User: A tyrosine on an arginine-rich sheet marks this site on the DUF493 domain-containing protein from an Anaerolineaceae bacterium.

The target is: MDEQSQPQLEFPLLFPLRIIGEEAEDFEEFVLEIVRRHVPDLLSENVVSRLSREQRYRSISVEFIAQNRAQVDNLCQELSQHKRIKMLL

The starting 90-residue minibinder is: DNESQEINEDLLELLLKQMVDMFSFRKPLSPSFYEWRKRRAIQVIRKLRELVETLPSETVSQYIDALSTVFKKNPSALAWFLQEFLEEVQ

Modelled complex:
């Protein structure tokens, strides 16, 4: 879709991704279930979860070795389809 | 509508922290990965502009000052951020 407007990434690479949405008891589990479908070997030590100051939002930061562009694109596309996910970085 | 402002400030502050983390150079980044990060950050910049439009000018100034302080160690990232922020207004 926007592949020509995107920089050429060289794989494999350490891919940091931040997923931001409204805080809910199950938000982290919801996000990580999606991420693990695309990154089945995601290490728990590479997941950092943070609340906003007033605890209305949660940011889940993941890092993983991305093997190719399709893996990254497919993960971000799936995450973007959910209304609960407000922003990807 | 004080509650809406508090909600928008909460999100604004979280997003600013993420911008800081994203442009902190814990280890060398390839030029293409750095450019990829900048393109991803455009979505954040758009959201920041929407949020600041709902906030008092004094509050916006405080967050801009905080952002400038955070980016002091990375002047090129600050310059890029301000350029994109102003260009999105066009």
């Amino acid at each position: 879709m926007d592949e020509q407007s995107q920089p050429q990434l060289e794989f494999p690479l350490l891919f940091p991704l931040r997923i931001i949405g409204e805080e809910a008891e199950d938000f982290e589990e919801f996000v990580l279930e999606i991420v693990r479908r695309h990154v089945p070997d995601l290490l728990s030590e590479n997941v950092v979860s943070r609340l906003s100051r007033e605890q209305r939002y949660r940011s889940i930061s993941v890092e993983f070795i991305a093997q190719n562009r399709a893996q990254v694109d497919n993960l971000c596309q799936e995450l973007s389809q959910h209304k609960r996910i407000k922003m990807l970085l | 509508d004080n509650e809406s402002q508090e909600i928008n400030e909460d999100l604004l502050e979280l997003l600013l922290k993420q911008m800081v983390d994203m442009f902190s150079f814990r280890k060398p980044l390839s030029p293409s990965f750095y450019e990829w990060r900048k393109r991803r950050a455009i979505q954040v910049i758009r959201k920041l502009r929407e949020l600041v439009e709902t906030l008092p000018s004094e509050t916006v100034s405080q967050y801009i000052d905080a952002l400038s302080t955070v980016f002091k160690k990375n002047p090129s990232a600050l310059a890029w951020f301000l350029q994109e922020f102003l260009e999105e207004v066009q």

Reply: Every structure and outcome here is computed, not measured in an assay. The binder's first helix lies across the target's Tyr57 and Arg18, while its second meets the target's Leu9, Phe15 and Leu89.

User: Is binding gained or reduced with Ile7Arg, in the first helix?

Reply: Gained, by prediction. Isoleucine rests against the target's Arg56 and Tyr57. Arginine leaves that tyrosine but forms a salt bridge with the target's Glu22, which may outweigh the like charge of Arg56 nearby. This design becomes the current lead.

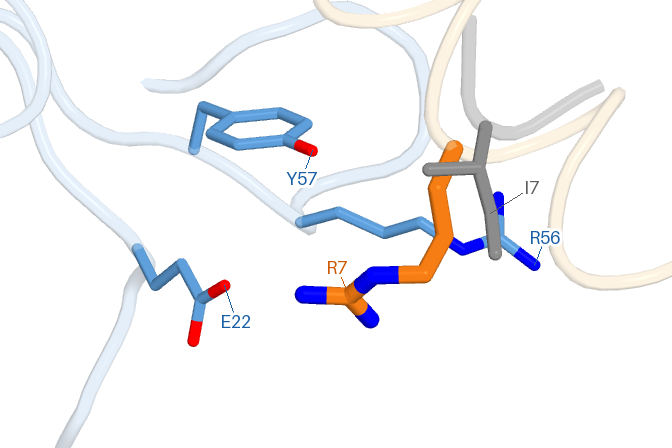
Ile7Arg, with the old side chain gray, the new one orange, and the target's Glu22, Arg56 and Tyr57 blue. In every panel, a dashed line is a polar contact in that particular model; a bond that most other predictions lack is treated as absent in the text.

User: True or false: Phe33Leu, in the second helix, would boost affinity.

Reply: False; predicted affinity stays level. Leucine keeps the target's Leu13 and Pro16 but loses its Leu9, so a smaller hydrophobic group seems sufficient. The replacement is not kept.

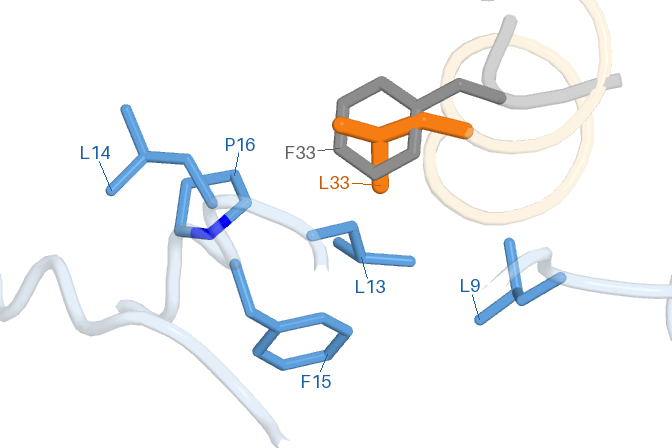
Phe33Leu beside the target's Leu9, Leu13 and Pro16.

User: Is Asp10Met, in the first helix, harmful or helpful to the complex?

Reply: Very harmful in the model. Aspartate hydrogen-bonds to the target's Ser52 and the loop backbone at Arg53, Glu54 and Arg56. Methionine offers only packing, the binder shifts, and its Arg7 loses the salt bridge. The carboxylate probably anchors this helix, and it stays.

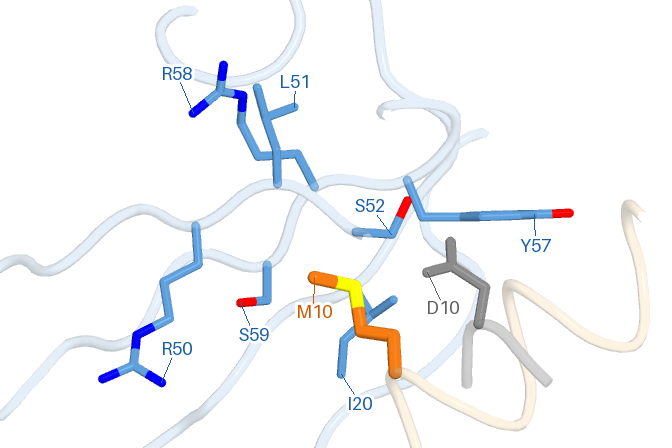
Asp10Met near the target's Ser52, Tyr57 and Ser59, with the old binder laid onto the new pose.

User: Does Asp21Ala, later in that helix, gain or reduce binding?

Reply: Neither; computed binding is about unchanged. Alanine gives up a salt bridge with the target's Arg18 and hardly reaches it, suggesting that this bridge adds little. The current lead stands.

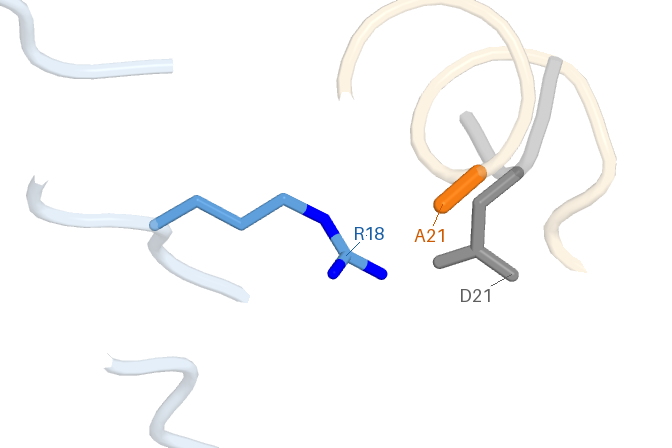
Asp21Ala next to the target's Arg18.

User: True or false: Ser32Ala+Arg39Lys+Arg40Met, all in the second helix, would raise affinity.

Reply: False; modelled affinity holds steady. Alanine settles against the target's Leu9, lysine preserves a hydrogen bond to its Ser5 backbone, and methionine touches its Leu88 as well as Leu89. The extra packing brings no net benefit, and none is retained.

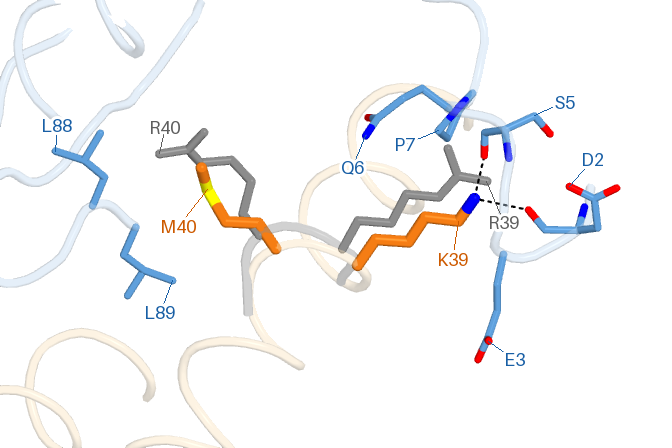
Arg39Lys+Arg40Met with the target's Ser5, Pro7, Leu88 and Leu89.

User: Is Glu3Gln+Leu11Val+Phe33Ile, spanning both helices, harmful or helpful?

Reply: Severely harmful, by prediction. The original residues supply, respectively, a salt bridge to the target's Arg56, packing on its Tyr57, and contact with its Leu9, Leu13 and Pro16. The new design cannot be placed reliably, so no contacts single out a cause. Valine and isoleucine suit helices less well than leucine, which might contribute. It is dropped.

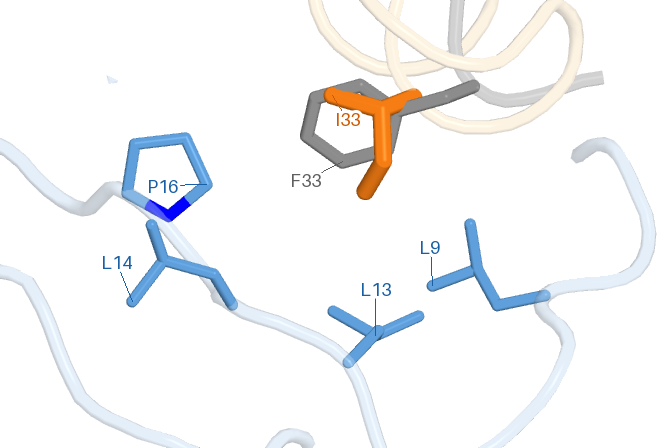
Phe33Ile with the target's Leu9, Leu13 and Pro16.

User: Is binding gained or reduced with Arg7Val+Trp36Met+Arg40Met?

Reply: Reduced, in the calculation. Valine cannot keep the bridge to the target's Glu22. In the second helix, the methionines still cover the target's Leu9, Phe15 and Leu89, but the binder's Arg39 and Val44 lose contacts. Either the lost bridge or the lost ring could matter. The current lead remains.

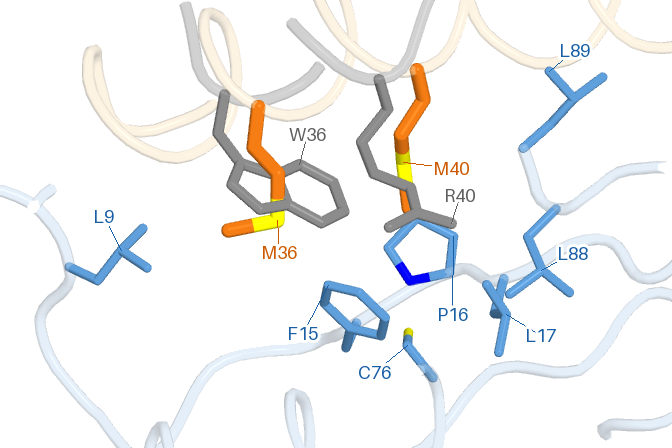
Trp36Met+Arg40Met near the target's Leu9, Phe15 and Leu89.

User: True or false: Asp10Lys+Asp21Trp+Gln43Phe would boost affinity.

Reply: False; expected affinity falls sharply, and no dependable binding arrangement emerges. The binder's Gln43, in the second helix, only grazes the target's Met87, but both aspartates face arginine-rich surface. Lysine plausibly disrupts the hydrogen bonds to the target's loop, though its effect is not isolated. All three are discarded.

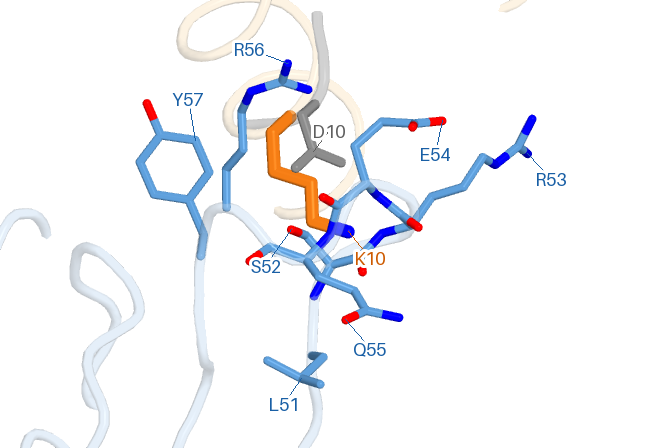
Asp10Lys laid onto the earlier design's pose, beside the target's Ser52 through Tyr57.

User: Does Trp36Phe+Arg39Thr+Gln43Val harm or help the complex?

Reply: Neither; it is predicted to be roughly neutral. Phenylalanine covers the target's Leu9 and Phe15 as tryptophan does. Threonine trades the bond to the target's Ser5 for contact with Pro7, and valine stays peripheral. A smaller ring seems tolerable, but nothing carries forward.

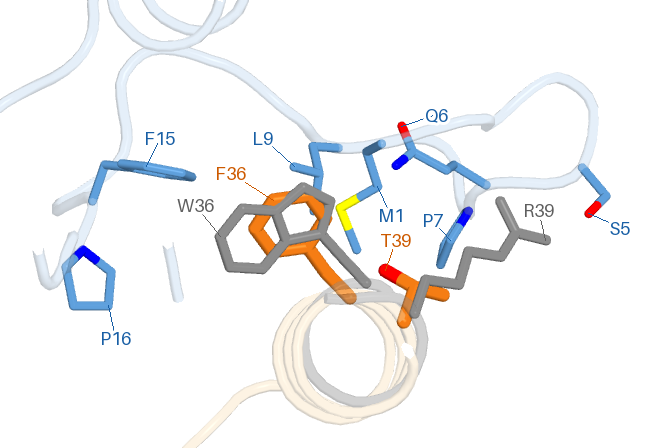
Trp36Phe+Arg39Thr beside the target's Ser5, Pro7, Leu9 and Phe15.

User: Is binding gained or reduced with Gln18Glu, in the first helix?

Reply: Neither; modelled binding is much the same. Glutamate keeps the hydrogen bond to the target's Ser59 and adds salt bridges with its Arg18 and Arg50. The cost of stripping water from a charge may offset them. The current lead is unchanged.

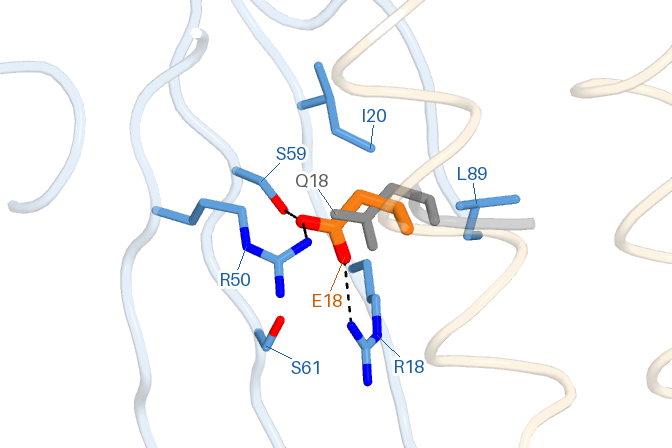
Gln18Glu among the target's Arg18, Arg50 and Ser59.

User: True or false: Gln18Glu+Met22Ala+Arg39Gln would increase affinity.

Reply: True, predicted affinity goes up. Glutamate again bridges both arginines, alanine in the first helix retains methionine's contact with the target's Leu89, and glutamine gives up the bond to its Ser5. Since Gln18Glu alone is neutral, the gain seems to need at least one companion, though the contacts do not show why. This is now the current lead.

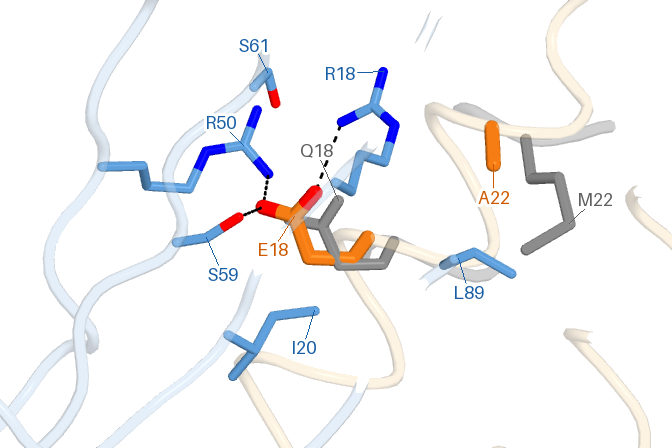
Gln18Glu+Met22Ala with the target's Arg18, Arg50, Ser59 and Leu89.

User: Is Arg7Met+Leu11Phe+Arg37Trp harmful or helpful?

Reply: Harmful, as computed. Phenylalanine reaches beyond the target's Tyr57 to Ile20 and Lys86, and methionine stays against its Arg56. However, tryptophan in the second helix forfeits a hydrogen bond to the target's Pro16 backbone, while the binder's Glu3 and Glu13 lose salt bridges. Added bulk apparently fails to repay those polar losses, and the design is set aside.

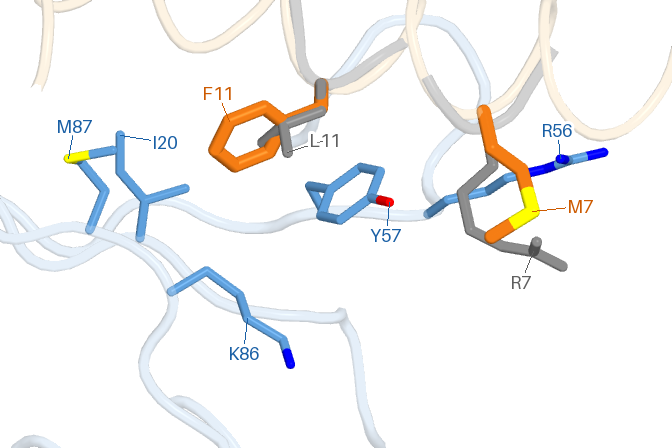
Arg7Met+Leu11Phe near the target's Ile20, Arg56, Tyr57 and Lys86.

User: Does Glu6Trp+Leu14Ser+Trp36Met gain or reduce binding?

Reply: It greatly reduces predicted binding. In the first helix, tryptophan abandons a salt bridge to the target's Arg56 without finding a stable partner, and serine removes leucine's packing across the target's Arg50, Ser52, Tyr57 and Ser59. Methionine loses the target's Cys76. Each loss could contribute, and none of the three is kept.

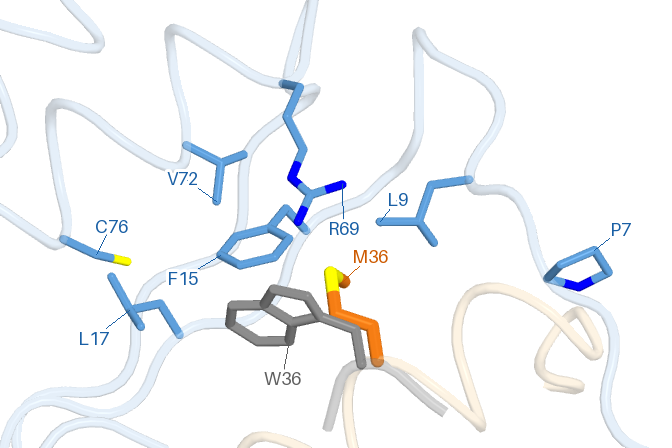
Trp36Met beside the target's Leu9, Phe15 and Cys76.

User: True or false: Asp21Glu+Phe33Leu+Trp36Tyr would boost affinity.

Reply: True, computed affinity rises. The longer glutamate bridges the target's Arg18 as well as Arg50. Leucine sits on the target's Leu9, Phe15 and Pro16, and tyrosine exchanges contact with its Cys76 for Pro7 and Arg69. Phe33Leu alone is neutral in an earlier design, but here the credit cannot be divided. All three enter the current lead.

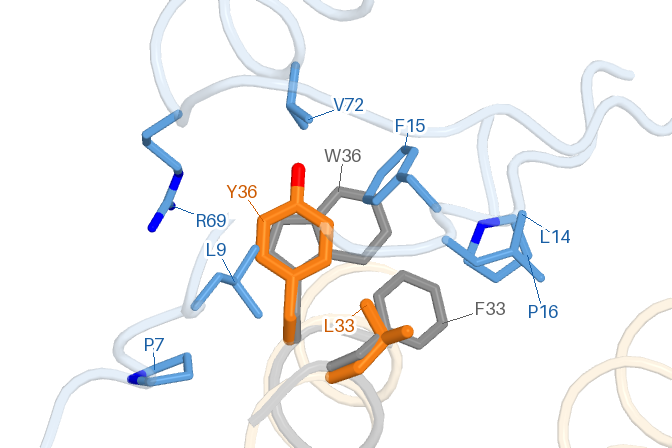
Phe33Leu+Trp36Tyr among the target's Pro7, Leu9, Phe15, Pro16 and Arg69.

User: Is Leu14Phe+Lys17Glu+Val70Glu harmful or helpful to the complex?

Reply: Neither; the prediction is roughly neutral. Phenylalanine spreads further over the target's sheet. The binder's Glu17 pairs with the target's Arg50, but the binder's Glu21, a turn away, loses its bridges, suggesting competition. Binder position 70, in the third helix, makes no lasting target contact either way. The current lead holds.

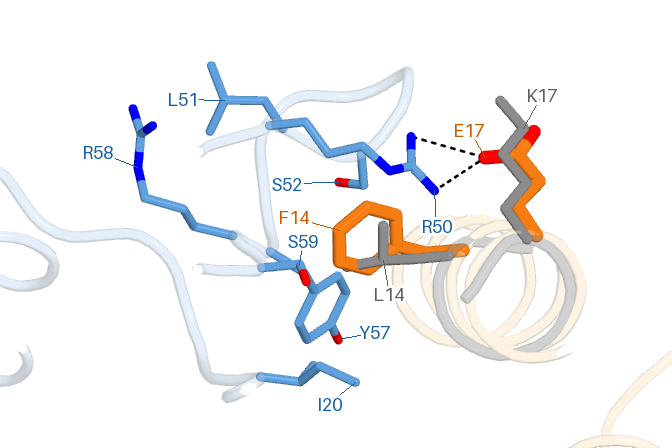
Leu14Phe+Lys17Glu against the target's Ile20, Arg50 and Tyr57.

User: Is binding gained or reduced with Arg37Lys?

Reply: Neither; expected binding stays about level. Arginine rests on the target's Pro16, close to its like-charged Arg18. Lysine hydrogen-bonds to the target's backbone at Pro16 and Leu89. These contacts leave the lack of gain unexplained, and arginine stays.

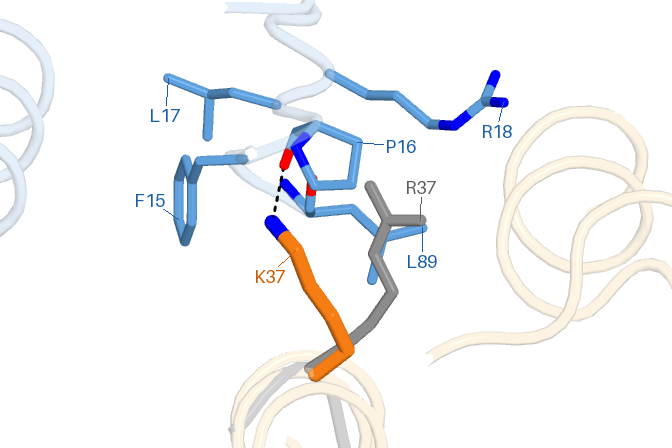
Arg37Lys with the target's Phe15, Pro16, Arg18 and Leu89.

User: Which design is best overall?

Reply: The one carrying Ile7Arg+Gln18Glu+Asp21Glu+Met22Ala+Phe33Leu+Trp36Tyr+Arg39Gln. It is predicted to bind far better than the start, with a confidently modelled interface.

Its sequence is: DNESQERNEDLLELLLKEMVEAFSFRKPLSPSLYEYRKQRAIQVIRKLRELVETLPSETVSQYIDALSTVFKKNPSALAWFLQEFLEEVQ

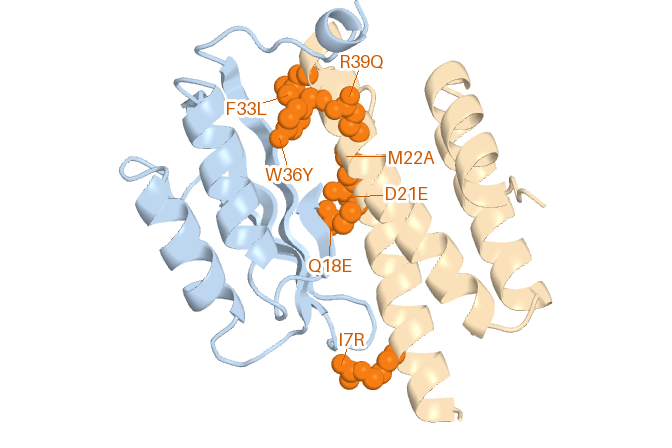
The whole final complex, with the target pale blue, the binder pale orange, and side chains that differ from the start as orange spheres.

User: What does this target want from a binder?

Reply: The predictions favor an acidic face on the first helix. The binder's Asp10, holding the target's Ser52 to Arg56 loop, has the clearest support. Glutamates at binder positions 3, 6, 13, 18 and 21 meet target arginines, although extra salt bridges do not always help. Arginine is favored over isoleucine at position 7, even though its bridge to the target's Glu22 does not persist.

They also favor hydrophobic packing: leucine at binder position 11 and leucine or phenylalanine at 14 against the target's Tyr57, then leucine or phenylalanine at 33 and an aromatic ring at 36 around its Phe15. These preferences rest mostly on combined replacements. Above all, they argue against methionine or lysine at position 10 and, less certainly, against shrinking position 14, putting methionine at 36, or trading polar contacts for bulk.